# A helical minibinder against a PepSY domain-containing protein

The target was a bacterial PepSY domain-containing protein, or one domain of it.

Target sequence: MSLKQGIVASAPKGKPISGKFEVEDGKLQLSVYTAKGGGFSEVVVDPRSGRVAKVEAIEGGEDLTAAKAQADAMTKAKTALGGAVDAAVKKNPGFRPVSVIAALKDGHPVADVTLIKGDELKTASERLD

Starting minibinder: MSEDERIRKIYRKFIYEVKQVNSEDEREELVKAMTKRFGKYNSKLAKNLAISLMLDLQEREDQ

Predicted starting complex, target first:
């Protein structure tokens, strides 16, 4: 399954603000970070089944600081995070998205999408407004 | 050679093995080796190339 599909699967748990594939304990994991009711969660999606495997609250540290910044960017957004992933893929044929992070760039909300094709890695910045 | 060139050379070795894996035991051994070799680097490139290989392995399993 894809990064966007994981973002869509997590949306019932809160507004998506970032998402990434990662390797944890030798396993591929898809994590989507969400904002809901003033709190933040990590929504772990099983990349094989596309099902939400667990939801964990983000309670402090660097993860909370990052979530707050990402959520702040999304309050200014007019388009969904998943739409930015689609736009990045369309502009970069053959590349596969592996992470997306909402951010403010000169006061404007953007999605920073990391894409990979074989051993080629690039970042695309997509406006959210 | 640079760290990035070293990481890319590791990727090229493993992509060859990913395309030839044909058993569950080989797959498990390959995952362990990839995790160990890329895990020695704390860089965005190493993490994302490991992800690229894991995605390719998952696609082969689904065929």

The target's site comprised strands bearing F21, V23, L28, R96, V98, T114, I116, L121 and T123, and loops bearing G26, P47, R48, G118 and D119. The binder's third helix lay across it, assisted by the first.

All structures and all changes in binding were computed, not measured. Each step edited the template, meaning the best design so far. Edited residues belong to the binder, and the partners they touch to the target.

## The D119 loop and neighbouring strands

The first step combined R8K and A50H. R8 had formed a salt bridge and a backbone hydrogen bond with D119, while A50 had no steady partner. Predicted affinity improved, and this design became the template. K8 merely rested against D119, but H50 reached V23, and binder S52 gained a hydrogen bond to target R96. These additions may have outweighed the lost bridge.

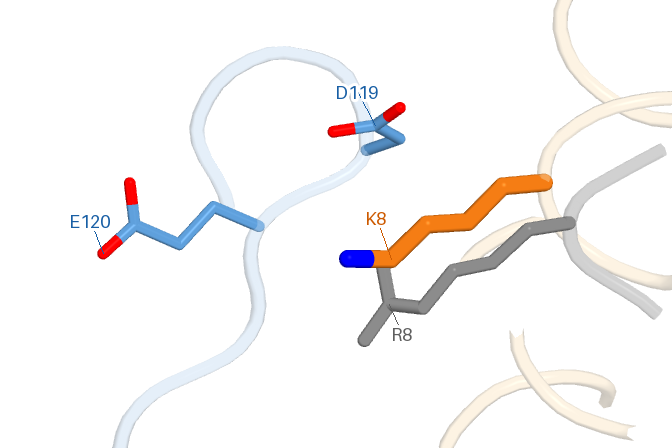
R8K beside target D119 and E120, with the old side chain gray, the new one orange and target residues blue. Each close-up shows one of several predicted models, with close polar atoms joined by dashes; the description keeps to bonds found in a majority of the models.

Next came I51L and S52M. I51 had touched F21 and E22; S52 had hydrogen-bonded to R96 and touched I116. Once edited, the binder was predicted to grip more loosely than the template. L51 added V23, and M52 met I116, D119 and L121 but gave up R96. Binder R12 also lost its salt bridge to target D119. The added packing apparently did not compensate.

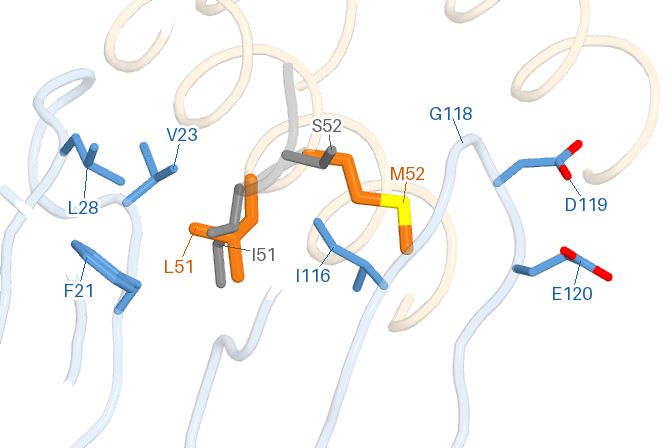
I51L and S52M near target F21, V23, I116 and D119.

Y11F and S52Q replaced a tyrosine lying against G118 and D119, and the same serine. The computed verdict was detrimental. F11 kept both loop contacts, whereas Q52 retained only I116. Glutamine may have been too long for this position, though the missing tyrosine hydroxyl could also have mattered.

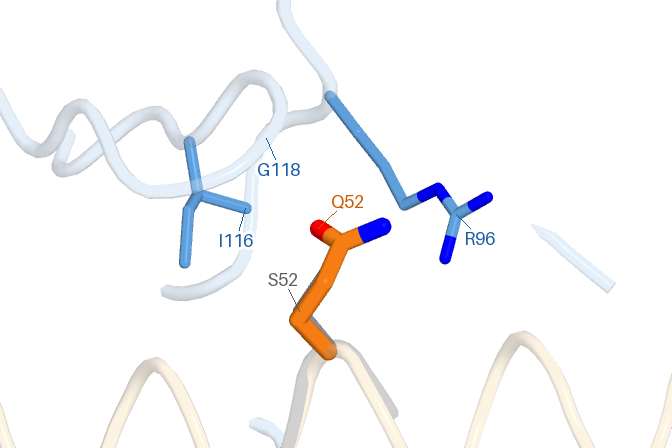
S52Q among target R96, I116 and G118.

R27F changed a helix 2 residue with no steady partner, and K44F a lysine that touched L121 and hydrogen-bonded to T123. Relative to the template, which was retained, the modelled interaction was neither stronger nor weaker. F27 found no partner, while F44 lay against T114 and L121, perhaps substituting nonpolar contact for the hydrogen bond.

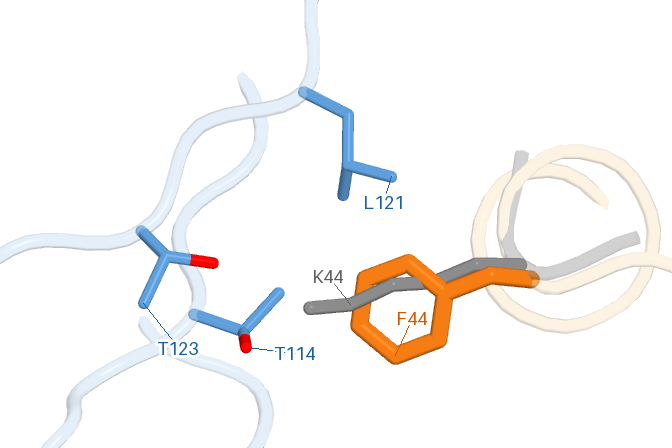
K44F beside target T114, L121 and T123.

K8Y and Y11H altered neighbours on helix 1, both touching D119, with Y11 also touching G118. With these edits, the binder was predicted to bind less tightly. Both new rings met D119, but H11 missed G118, and binder R12 lost its bridge. Removing a positive charge and shrinking a ring probably loosened the hold on this acidic loop.

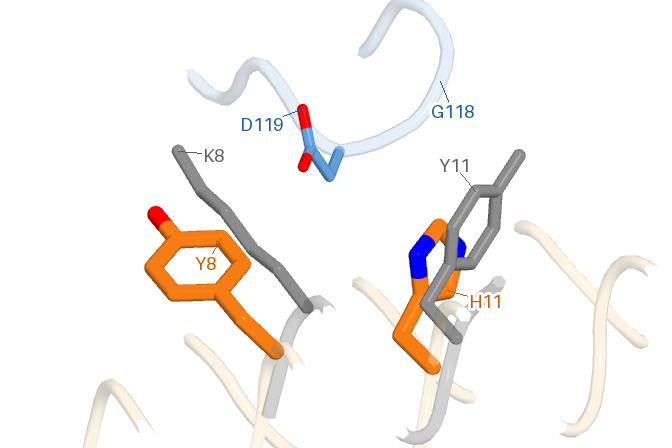
K8Y and Y11H at target G118 and D119.

Y11W enlarged the ring at that loop, while N48D charged a residue nestled against I116 and L121. Predicted affinity worsened. Both replacements kept the same partners, so contacts alone did not explain the decline. A carboxylate, costly to strip of water, may have been unwelcome on this hydrophobic patch.

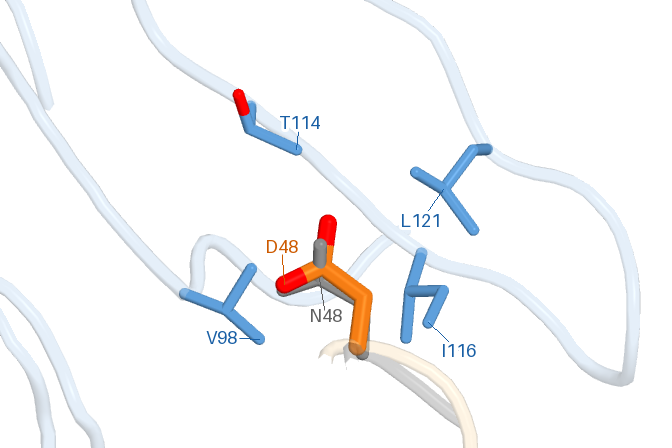
N48D among target V98, T114, I116 and L121.

Y11H returned alongside L45H, which replaced a leucine resting on L121. Once both were made, the expected grip was far looser than the template's. H11 still met G118 and D119, but H45 left L121 and only grazed D119, and binder R12 again lost its bridge. Losing the leucine pairing was a plausible contributor.

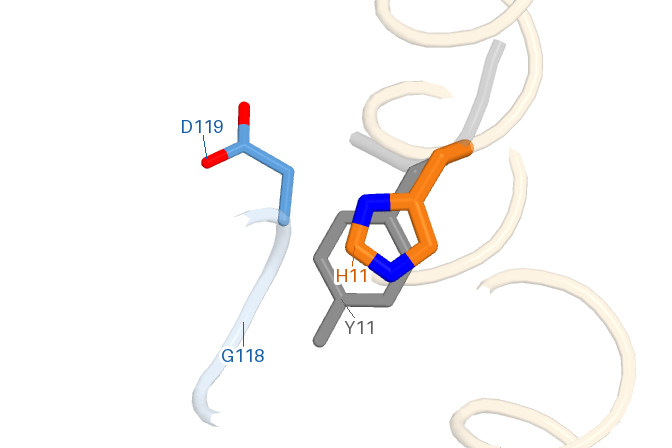
Y11H against target G118 and D119.

## The two arginines and the F21 patch

D56L and D62A removed two acids, the first bridged to R96 and the second just brushing R48. The computed effect was inconsequential, and the template stayed. Neither replacement held a target contact, and binder S52 lost a hydrogen bond to target R96. These interactions seemed dispensable, perhaps because water competes for exposed polar groups.

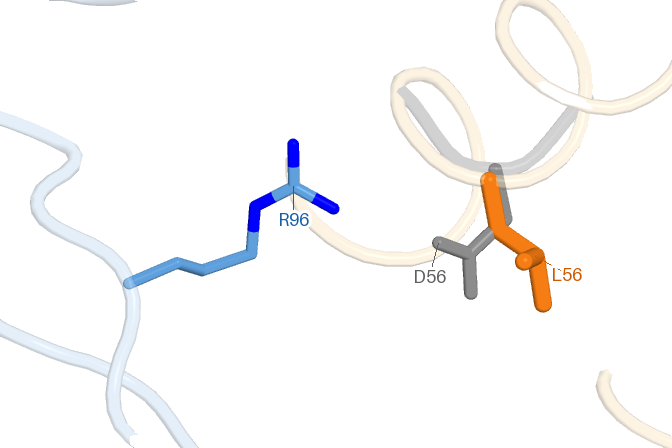
D56L beside target R96.

I51A trimmed the residue on F21 and E22, while E61R reversed a charge bridged to R48. The modelled interaction was stronger, making this the new template. A51 touched only F21, and R61 lay against R48 despite their like charges. Binder L49 gained target I116, and binder M54 gained target V23. A smaller residue at 51 may have let the helix settle closer, although neither edit was tested alone.

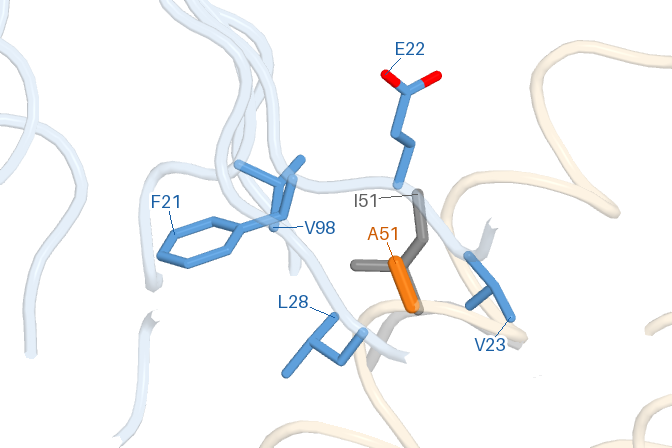
I51A facing target F21, E22, V23, L28 and V98.

## The central strands and their rim

L49R and S52W replaced a leucine on I116 and D119 and the serine bonded to R96. With them, predicted binding was far less tight. R49 scarcely reached L121, W52 spread over V98, T114, I116 and L121, and the binder shifted, pulling its K8 and Y11 off the target loop. The bulky indole probably acted as a wedge.

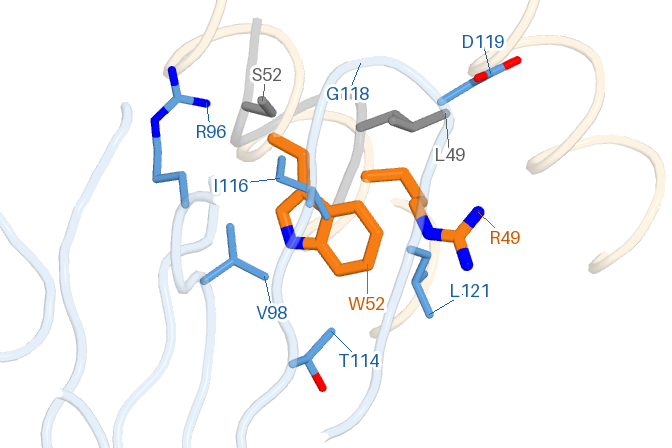
L49R and S52W near target R96, V98, I116 and L121.

L45A shortened the leucine on L121, and A51H enlarged the alanine on F21. Predicted affinity fell sharply. The complex could not be modelled reliably, so new contacts were unknown. Lost hydrophobic contact at 45 and crowding at 51 were both possible causes.

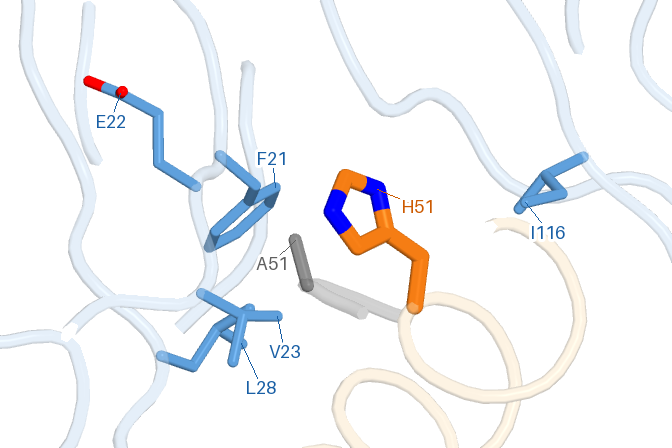
A51H near target F21, V23 and L28.

R12Y replaced the arginine bridged to D119, and A51R the alanine on F21. Once edited, the binder was expected to grip far more loosely. Y12 hydrogen-bonded to D119, while R51 touched F21 and V98 and bonded to the F21 backbone. A long, charged side chain likely suited this nonpolar patch poorly, compounding the lost bridge.

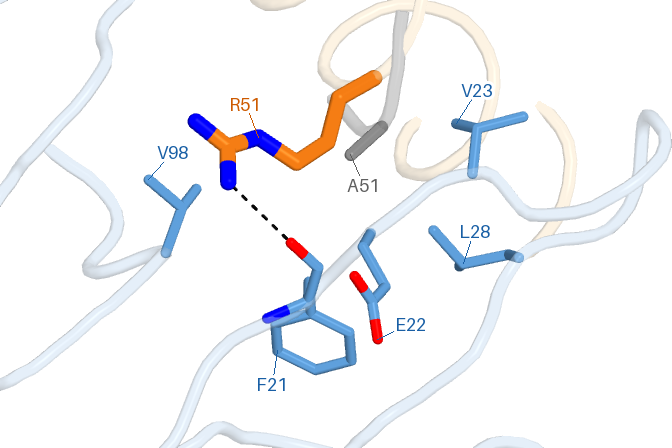
A51R among target F21, L28 and V98.

N48H changed a residue now touching V98 and L121, and D56K reversed the charge paired with R96. The computed verdict was unfavorable. H48 added T114, K56 had no steady partner, and binder S52 lost its bonds to target R96. Since removing D56 had earlier been tolerated, charge repulsion or the larger residue at 48 seemed likelier causes.

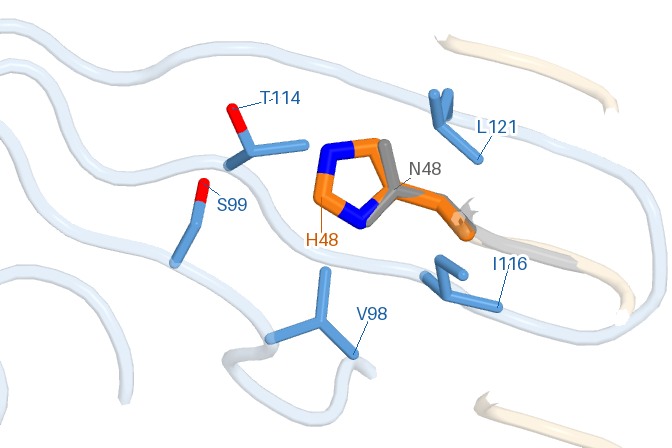
N48H over target V98, T114 and L121.

R12Y was then paired with L45M, altering the partners of D119 and L121. Relative to the template, the modelled interaction was weaker. Y12 again hydrogen-bonded to D119, and M45 made only glancing contact with L121. Flexible methionine apparently fitted less snugly than branched leucine, while tyrosine could not supply the charge.

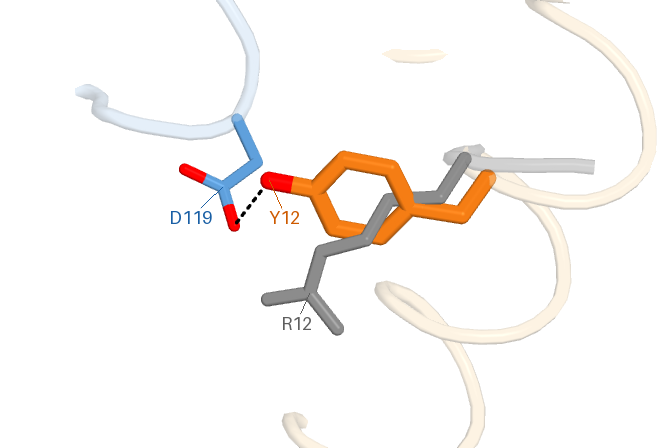
R12Y beside target D119.

R12Y and D56Y removed the salt bridges to D119 and R96 together. With them, the binder was predicted to bind less tightly. Y12 kept its hydrogen bond, Y56 hardly met R96, and binder S52 lost its bonds there. Every R12Y variant had now fared worse, suggesting that the charge mattered, though the edit was never isolated.

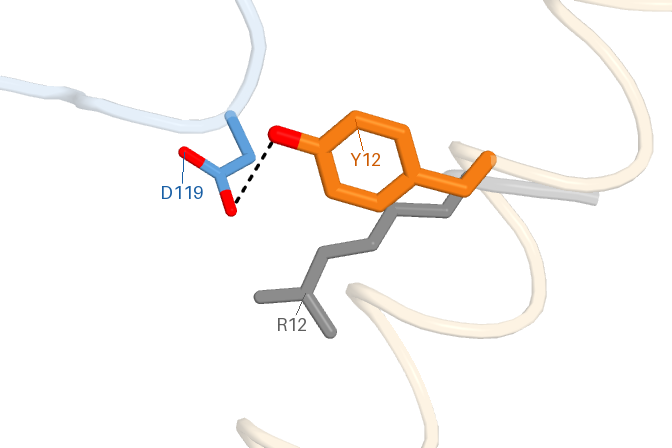
R12Y facing target D119.

## The edges of the site

T35I changed a helix 2 residue skimming G26, and Q58M a glutamine that touched R48 and hydrogen-bonded to the P47 backbone. Predicted affinity worsened greatly. I35 held no contact, while M58 lay against L28, P47 and R48 without the hydrogen bond. Binder R12 also lost its distant bridge, so the amide may have helped position the whole helix.

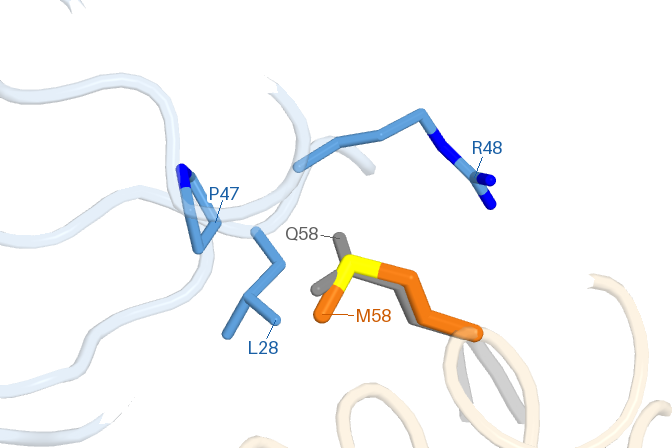
Q58M among target L28, P47 and R48.

K44F and H50F replaced a lysine now bonded to T114 and T123, and the histidine on V23. Once both were made, the expected grip was about as tight as the template's, which was retained. F44 covered T114 and L121, and F50 kept V23. Aromatic packing again seemed an adequate substitute at 44.

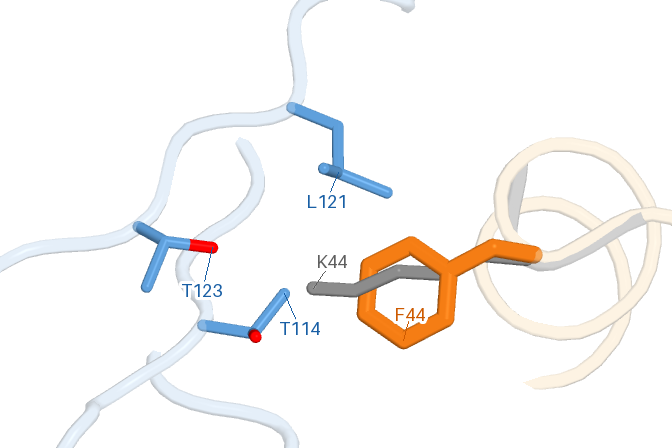
K44F against target T114, L121 and T123.

## The whole interface

The best design carried R8K, A50H, I51A and E61R, and was predicted to bind better than the start, with a confidently modelled interface.

Final sequence: MSEDERIKKIYRKFIYEVKQVNSEDEREELVKAMTKRFGKYNSKLAKNLHASLMLDLQERRDQ

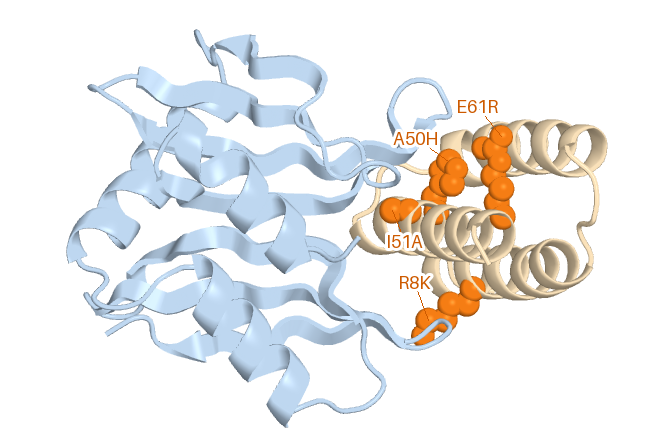
The final complex, with the target pale blue, the binder pale orange and side chains differing from the start as orange spheres.

Because edits came in pairs, individual preferences remained inferences. The predictions favored a hydrophobic centre, with binder L45 on target L121 and L49 on I116; binder M54 and L55, never edited, covered target L28 and its neighbours. They also favored small residues between these: alanine at 51 facing target F21, serine at 52 by R96, and neutral asparagine at 48.

At the rim, they favored binder Y11 and a positive R12 against the target's G118–D119 loop, and Q58 bonded to the P47 backbone. Binder position 44 accepted lysine or phenylalanine, 50 accepted histidine or phenylalanine, and the acids at 56 and 62 appeared optional. The changes to avoid, by these predictions, were bulk at 51 or 52, charge against the hydrophobic strands, and loss of L45, R12 or Q58.